# Designing a minibinder against a PqqD family protein from Bacteroidota

Target sequence: MKLNPKYKLQDVAGEKMVVVHNAEGMDLSKVIVLNSTAEVLWKALEDKEFTPETVAGLLVEKYELKKEKALCDAKSWIKSLYKAGLIEM

Starting 66-residue binder, the first template: GPSAAERLLAKSPEILAFAVETIRREDPGADLDRFVAEFLREVESLPSGERERIYFLNELPDEPRQ

In silico complex, binder last:
């Protein structure tokens, strides 16, 4: 999977965000606000193919998370990205 | 520090202006008036309320945990 390349991370008055527009099954656009961790992951994954294990590896490397928790958190984060329309399969 | 909702509330005019400009450019068929109305309603109901125009990607902590 990869982040949908049509969306770029924007800095608007110090807030990191993506505007999701014209997404399949969506009748109106969304503003997706990223926290510091989500920004780090987005920048690391941009323009790359990745798996849940890729994301879990980044979480273990950058934070003191056990591997099993990092994989669980990675899957939850990916599910949220997918629901937000930010994932391209 | 201030929550994501508090920061968004304080910066909502700038964020809305940017989102409107982006939607107007990238999705010219969109119902922009409805987007603005719903965005403003959601800002008014922060931090509570169901959010469909404003979404916080915050399942993970902002800072590394020990």

The structures and binding outcomes below all come from a structure prediction model; none has been measured.

## Step 1. Glutamate 26 to leucine, phenylalanine 35 to tyrosine, arginine 53 to methionine

With these three swaps, the variant is a far poorer predicted binder than the template, which stays. In the template, Arg53 sits in a binder loop, where its side chain hydrogen-bonds to the backbone of the target's Leu28 and Ser29. Met53 still touches Leu28 and keeps the backbone pairing with the target's Val31, but those side-chain bonds are gone, probably because methionine is nonpolar. On the binder's helices, Leu26 and Tyr35 keep their contacts with the target's His21 and Ser29. The three swaps cannot be separated.

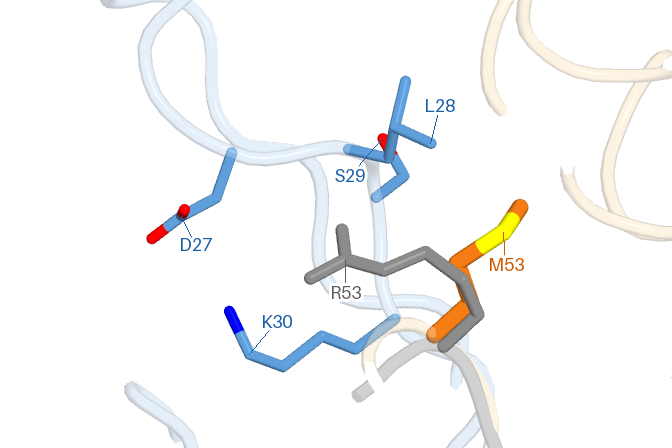
Close-up of arginine 53 to methionine, with the old side chain gray, the new one orange and the target's Asp27, Leu28, Ser29 and Lys30 blue. Throughout, dashed lines are the polar contacts of just the one model drawn; the text follows the consensus of the predictions, so the two can differ.

## Step 2. Isoleucine 23 to leucine, arginine 53 to tyrosine

This pair of swaps is a poorer predicted binder, and the template stays. On the first helix, Leu23 keeps the contacts Ile23 makes with the target's Val19 and Ser29, and adds His21. In the loop, Tyr53 still rests against Leu28 and pairs with Val31 through its backbone, but the side-chain bonds to the backbone of Leu28 and Ser29 disappear. Tyrosine has no charge to offer in place of arginine's, which may matter here, though the swap at 23 could also contribute.

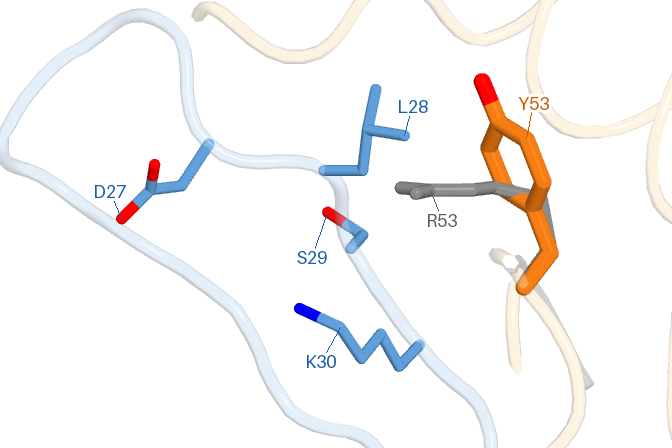
Close-up of arginine 53 to tyrosine beside the target's Asp27, Leu28, Ser29 and Lys30.

## Step 3. Phenylalanine 18 to tryptophan, arginine 53 to glutamine

Together these swaps give a far poorer predicted binder, so the template is unchanged. Phe18, on the first helix, lies against the target's Gln10, Val12 and Val19. Trp18 keeps all three and reaches Met17 and Val18 as well. Gln53 retains the contact with Leu28 and the backbone pairing with Val31, but not the side-chain hydrogen bonds. Glutamine is polar yet uncharged, so polarity alone may not replace arginine. The contacts do not explain why the drop is so large.

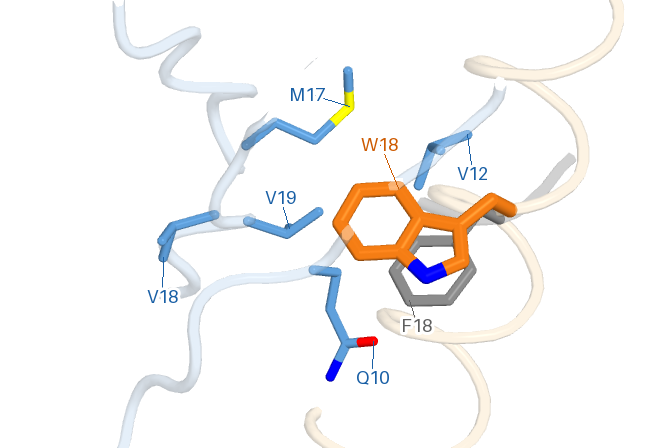
Close-up of phenylalanine 18 to tryptophan with the target's Gln10, Val12, Met17, Val18 and Val19.

## Step 4. Glutamate 26 to glutamine, phenylalanine 56 to tryptophan

The double variant is a poorer predicted binder, and the template carries on. Neither swapped position changes its partner: residue 26, on the first helix, touches the target's His21 before and after, and residue 56, on the binder's strand, touches Val33 before and after. The losses are at neighbors, where the binder's Arg34 leaves Leu28 and its Leu57 leaves the target's Ala38 and Trp77. The direct contacts do not explain the result.

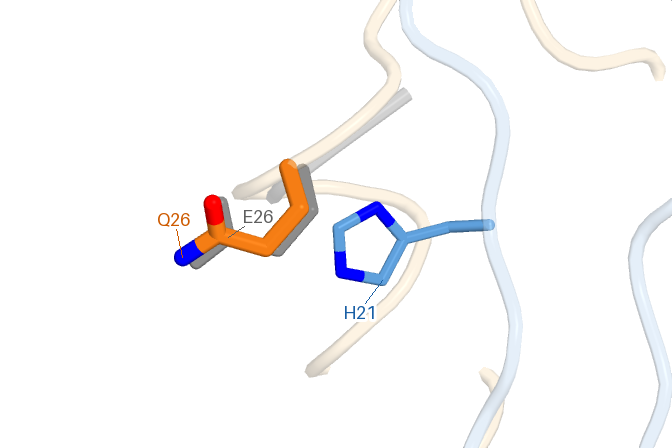
Close-up of glutamate 26 to glutamine beside the target's His21.

## Step 5. Arginine 53 to lysine, leucine 57 to tryptophan, proline 64 to arginine

This triple variant is a poorer predicted binder, and the template stays. The whole pose shifts. Leu57, on the binder's strand, sits among the target's Ile32, Leu34, Ala38, Trp77 and Leu81, with its backbone paired to Val33. Trp57 instead lies against a different set that includes Leu41 and Leu59, and its backbone bonds to Asn35. Lys53 has no lasting contact, while Arg64 trades Tyr63 for a salt bridge with Asp73, close to the like-charged Lys69. Tryptophan's bulk may favor the shift, but the swaps came together.

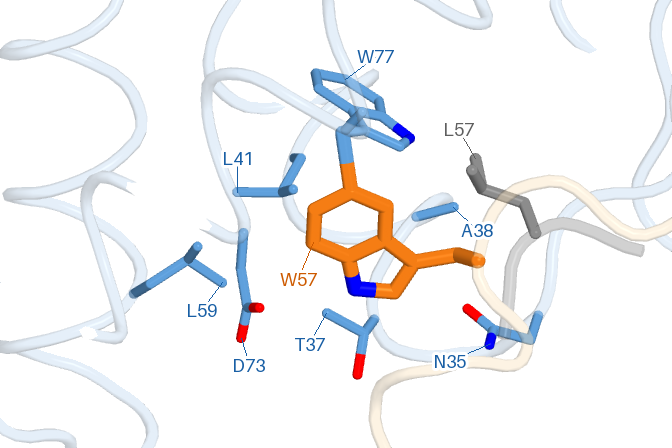
Close-up of leucine 57 to tryptophan, with the old binder laid onto the new pose and the target's Asn35, Thr37, Ala38, Leu41, Leu59, Asp73 and Trp77 drawn.

## Step 6. Leucine 9 to lysine, tyrosine 55 to glutamate

These two swaps make a better predicted binder, which becomes the new template. Residue 9, on the first helix, has no lasting contact with the target in either form. Tyr55, on the strand, rests against the target's Ile32 and pairs through its backbone with Val31 and Val33. Glu55 keeps that pairing and exchanges the Ile32 contact for a salt bridge with Lys30. Opposite charges plausibly help, although the share owed to Lys9 is unknown.

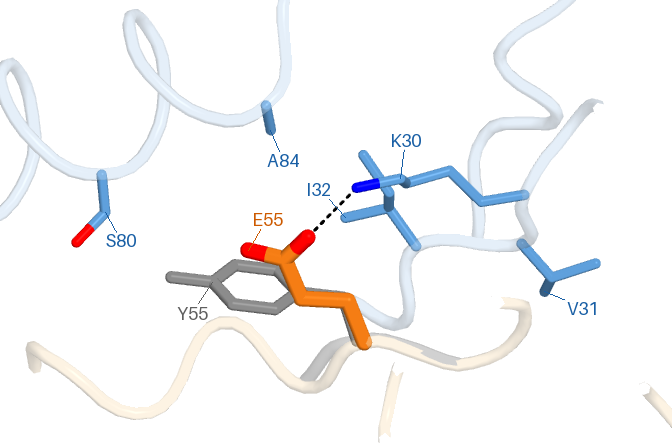
Close-up of tyrosine 55 to glutamate with the target's Lys30, Val31, Ile32, Ser80 and Ala84.

## Step 7. Lysine 11 to phenylalanine, isoleucine 15 to leucine, leucine 57 to lysine

The result is a far poorer predicted binder, and the template from step 6 stays. The model finds no reliable way to dock this variant, so its new contacts cannot be read. In the template, Lys11 hydrogen-bonds to the backbone of the target's Ala13 and lies along Glu15; Ile15 touches Val12, Glu15 and Met17; Leu57 touches Ile32 and Leu34. Lys57 would place a charge beside those two nonpolar residues, a plausible penalty, but nothing isolates it.

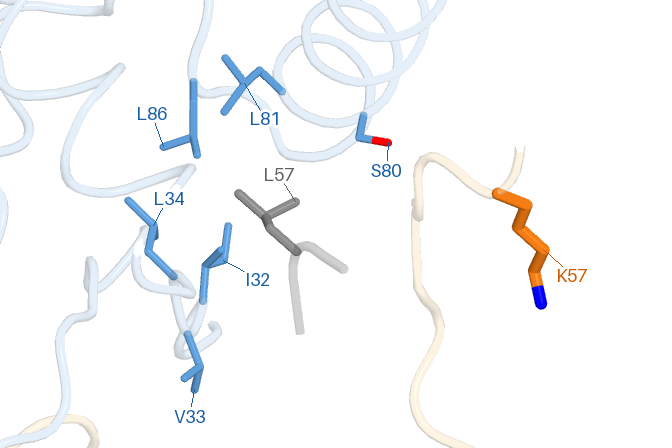
Close-up of leucine 57 to lysine, with the variant laid onto the earlier design's pose and the target's Ile32, Val33, Leu34, Ser80, Leu81 and Leu86 drawn.

## Step 8. Glutamate 14 to leucine, glutamine 66 to lysine

This variant is a far poorer predicted binder, and the template does not change. Glu14, on the first helix, lies against the target's Ala13; Leu14 makes only marginal contact with Val12 and Ala13. At the binder's tail, Gln66 only grazes the target's Glu64, and Lys66 loses even that. Further off, the binder's Asp62 gives up Asn35 and its side-chain bond to the backbone of Ser36. Leucine's nonpolar side chain seems to gain little at position 14, but the size of the fall remains unexplained.

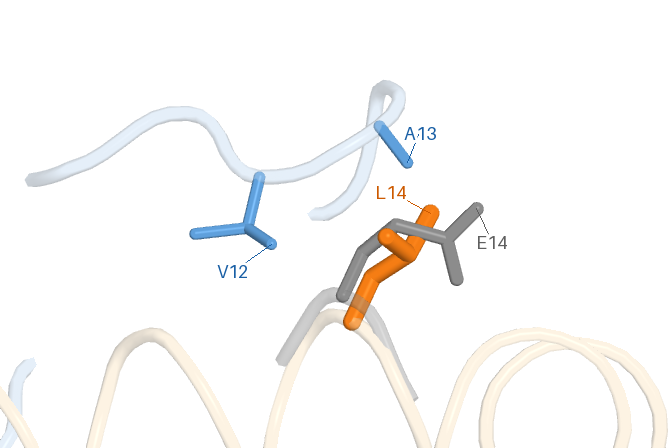
Close-up of glutamate 14 to leucine beside the target's Val12 and Ala13.

## Step 9. Lysine 11 to phenylalanine, glutamate 59 to glutamine, aspartate 62 to glutamate

This combination is a far poorer predicted binder, leaving the template in place. Its docking is too uncertain to yield contacts. What is at stake is clear from the template: Lys11 lies against the target's Ala13 and Glu15, Glu59 hydrogen-bonds to Ser76 and Ser80, and Asp62 bonds to Ser36 through both side chain and backbone. Phe11 cannot answer the charge of Glu15, which may contribute, but the three swaps are not separated.

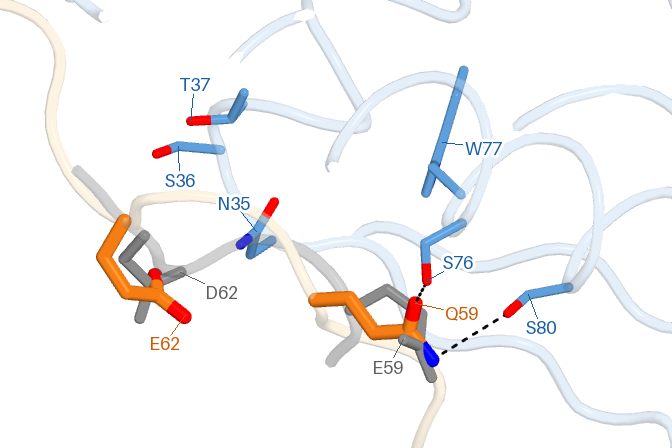
Close-up of glutamate 59 to glutamine and aspartate 62 to glutamate with the target's Asn35, Ser36, Thr37, Ser76, Trp77 and Ser80.

## Step 10. Glutamate 26 to tyrosine, glutamate 59 to leucine, proline 61 to leucine

The variant is a far poorer predicted binder, so the template stays. The pose moves, and the loop after the binder's strand loses its hold. Glu59's hydrogen bonds to the target's Ser76 and Ser80 vanish, and Leu59 finds no lasting partner. Leu61 drops the backbone bond that Pro61 makes to Thr37. Tyr26 still touches His21. Leucine's side chain cannot hydrogen-bond to the serines, a likely part of the loss.

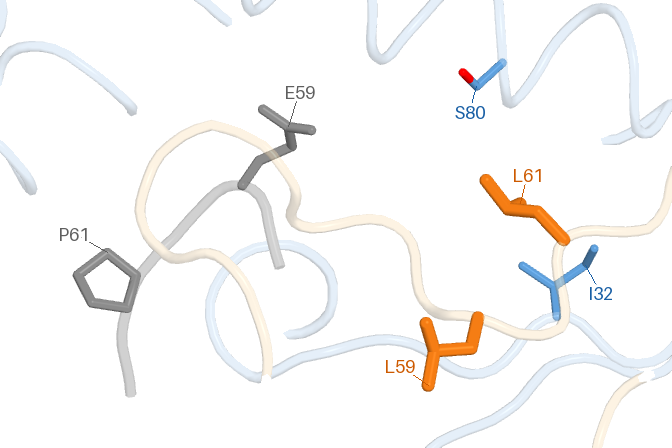
Close-up of glutamate 59 to leucine and proline 61 to leucine, with the old binder laid onto the new pose and the target's Ile32 and Ser80 drawn.

## Step 11. Threonine 22 to valine, glutamate 52 to arginine, glutamate 59 to aspartate

These swaps leave predicted binding about the same, and the template is kept. Val22 touches the target's Val19 just as Thr22 does. Arg52, in the loop before the strand, only brushes Ser29 and Lys30. Asp59 preserves the hydrogen bonds to Ser76 and Ser80 and stays against Trp77. Aspartate keeps glutamate's negative charge, which fits the small change at that position.

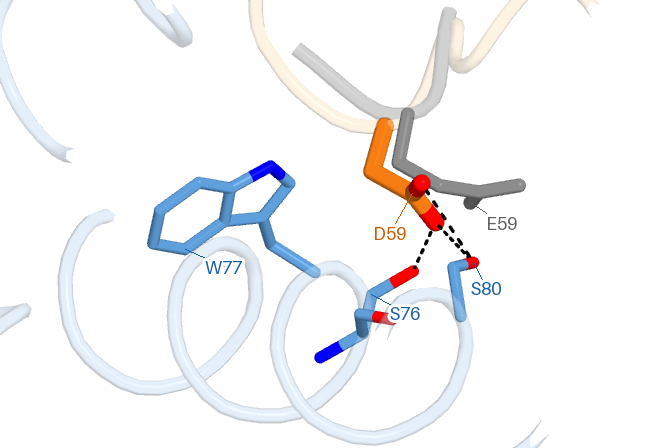
Close-up of glutamate 59 to aspartate with the target's Ser76, Trp77 and Ser80.

## Step 12. Phenylalanine 35 to tyrosine, glutamate 55 to aspartate, glutamate 59 to phenylalanine

This is a far poorer predicted binder, and the template holds. Asp55 loses both the salt bridge to the target's Lys30 and the backbone pairing with Val31 and Val33. Phe59 stays against Trp77 and Ser80 but gives up the hydrogen bonds to Ser76 and Ser80. Tyr35 still touches Ser29. Aspartate is shorter than glutamate and may not reach Lys30 as well, though Phe59 could share the blame.

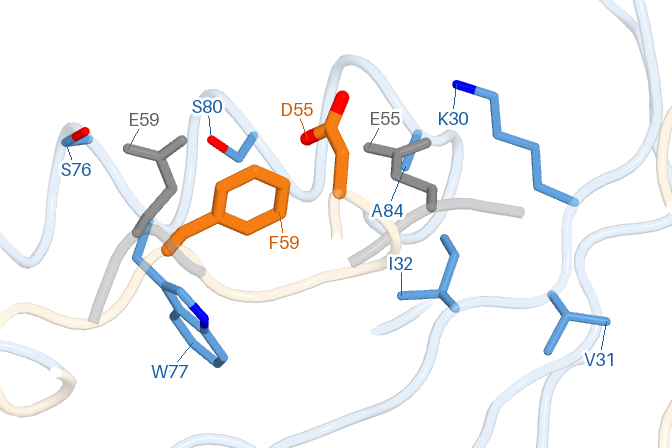
Close-up of glutamate 59 to phenylalanine and glutamate 55 to aspartate with the target's Lys30, Val31, Ile32, Ser76, Trp77, Ser80 and Ala84.

## Step 13. Arginine 53 to glutamate, glutamate 63 to leucine

With both swaps in place, the design is a poorer predicted binder than the template, which remains. Glu53 has no lasting contact, losing the bonds to the target's Leu28 and Ser29 and the pairing with Val31. Nearby, the binder's Glu55 loses its salt bridge to Lys30. Leu63, near the tail, does gain a backbone bond to Thr37 and contacts with Tyr63 and Leu65, yet the sum is unfavorable. Reversing arginine's charge may be part of the cause.

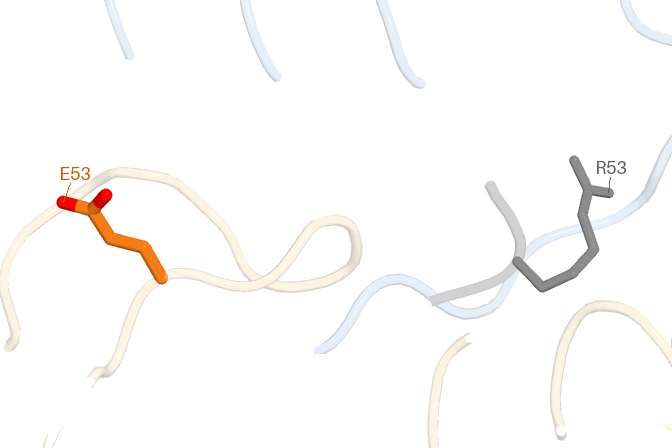
Close-up of arginine 53 to glutamate, with the old binder laid onto the new pose and no target residue close enough to be drawn.

## Step 14. Lysine 11 to isoleucine, glutamate 26 to lysine

The pair makes a far poorer predicted binder, and the template stays. The model cannot settle on a placement, so neither new side chain has contacts worth reading. The template's Lys11 bonds to the backbone of the target's Ala13 and lies along Glu15, while Glu26 touches His21. Ile11 has no charge to set against Glu15, a plausible weakness, but Lys26 reverses a charge at the same time.

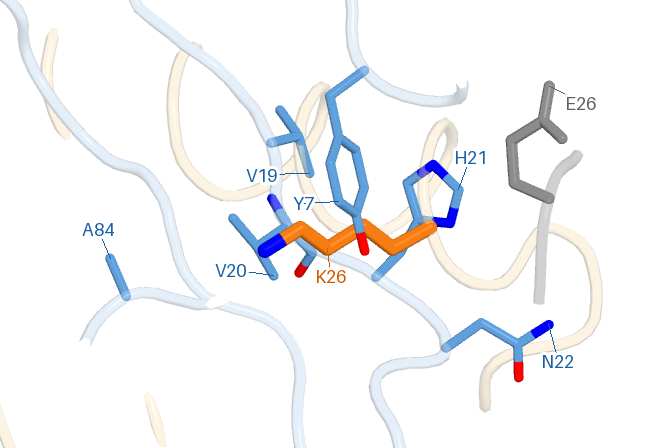
Close-up of glutamate 26 to lysine, with the variant laid onto the earlier design's pose and the target's Tyr7, Val19, Val20, His21, Asn22 and Ala84 drawn.

## Step 15. Glutamate 26 to methionine, isoleucine 54 to leucine, aspartate 62 to serine

This triple swap is a poorer predicted binder, and the template is retained. Met26 keeps the contact with the target's His21, and Leu54, on the strand, sits more firmly against Val31 than Ile54 does. At position 62, only the backbone bond to Ser36 survives; contact with Asn35, the backbone bond to Thr37 and the side-chain bonds to Ser36 are lost. Serine is smaller than aspartate and uncharged, which may explain the thinner contact.

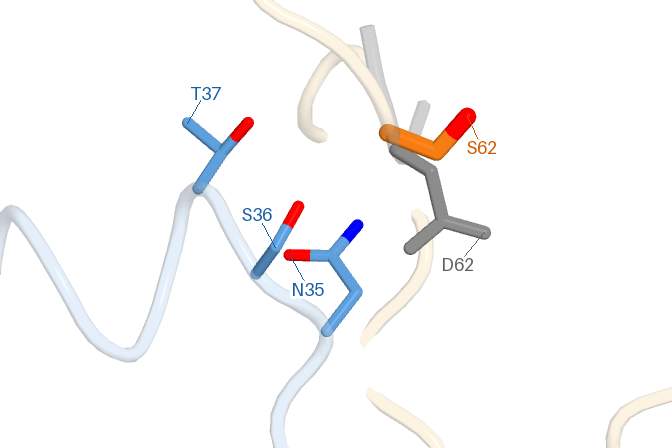
Close-up of aspartate 62 to serine with the target's Asn35, Ser36 and Thr37.

## Step 16. Arginine 34 to phenylalanine, aspartate 62 to histidine

The two swaps yield a poorer predicted binder, leaving the template as it was. Arg34, on the second helix, forms a salt bridge with the target's Asp27 and touches Leu28; Phe34 does neither. His62 hydrogen-bonds to Asn35 and stays against it, but loses the bonds to Ser36 and Thr37. Phenylalanine cannot pair with Asp27's charge, a likely cost, though His62 may add to it.

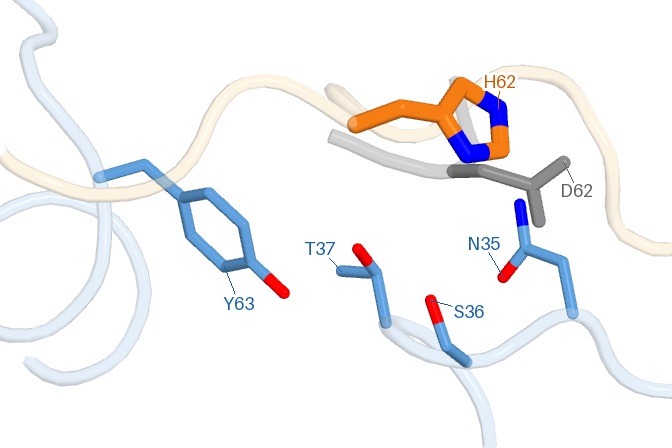
Close-up of aspartate 62 to histidine with the target's Asn35, Ser36, Thr37 and Tyr63.

## Step 17. Glutamate 52 to arginine, leucine 57 to isoleucine, glutamate 59 to proline

This variant is a better predicted binder and becomes the template. Ile57 keeps the contact with the target's Ile32 and the backbone pairing with Val33, gives up Leu34, and gains Ser80, Leu81 and a backbone bond to Trp77. Pro59 trades the serine hydrogen bonds for contact with Thr37, Ala38, Leu41 and Trp77. Arg52 makes only marginal contact. Proline's nonpolar surface plausibly suits Ala38 and Leu41, which neither Leu59 nor Phe59 reaches in earlier steps. The gain belongs to the three swaps jointly.

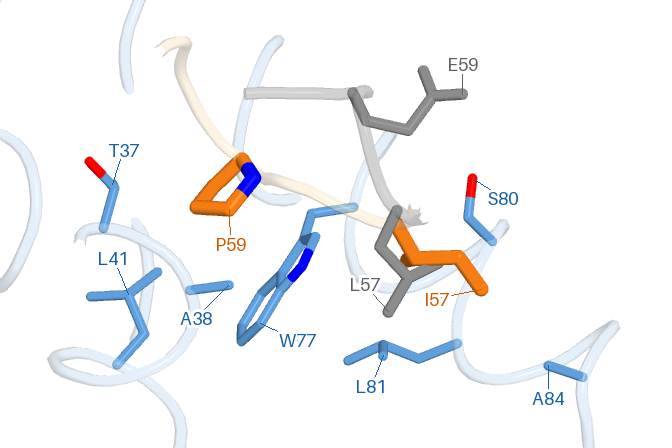
Close-up of leucine 57 to isoleucine and glutamate 59 to proline with the target's Thr37, Ala38, Leu41, Trp77, Ser80, Leu81 and Ala84.

## The final design

The best design is the one from step 17, carrying Lys9, Arg52, Glu55, Ile57 and Pro59. It is a far better predicted binder than the starting design.

Final binder sequence: GPSAAERLKAKSPEILAFAVETIRREDPGADLDRFVAEFLREVESLPSGERRRIEFINPLPDEPRQ

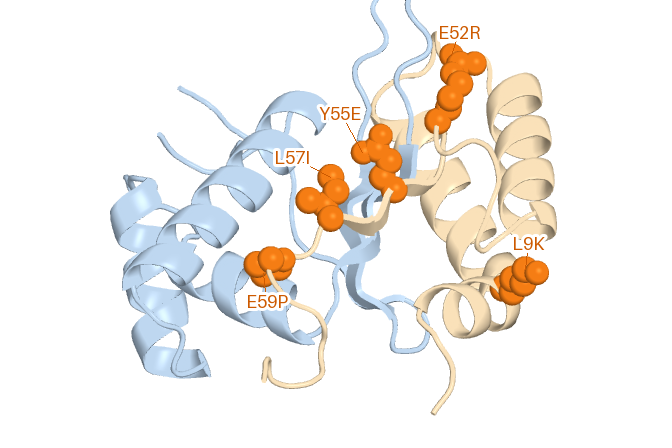
The whole final complex, with the target pale blue, the binder pale orange and the side chains that differ from the start shown as orange spheres.

## What this target wants from a binder

The predictions favor a binder strand that pairs with the target's Val31 and Val33. Within it, position 55 favors glutamate, which meets Lys30; the shorter aspartate coincides with a large loss. Position 57 favors a mid-sized nonpolar side chain, leucine or better isoleucine, against Ile32 and the Trp77 to Leu81 helix. Tryptophan and lysine there both appear in losing combinations.

Position 59 accepts two solutions: an acidic side chain bonded to Ser76 and Ser80, or proline against Ala38, Leu41 and Trp77. Leucine, phenylalanine and glutamine all come with large losses. At position 62, aspartate is favored over glutamate, serine and histidine.

Around the target's Asp27 to Ser29, the predictions favor arginine at 53 and 34. Methionine, tyrosine, glutamine, lysine and glutamate at 53 all sit in poorer variants, though always beside another swap. On the first helix, lysine at 11 suits Glu15, and both nonpolar replacements accompany a failure to dock reliably. Nonpolar residues at 15, 18 and 23 cover the strand from Val12 to Val19, and enlarging 18 to tryptophan brings no visible benefit. Glutamate is the safer choice at 14 and 26, but the contacts there do not say why.

Most swaps were tested in company, so these are preferences drawn from predictions, not isolated effects.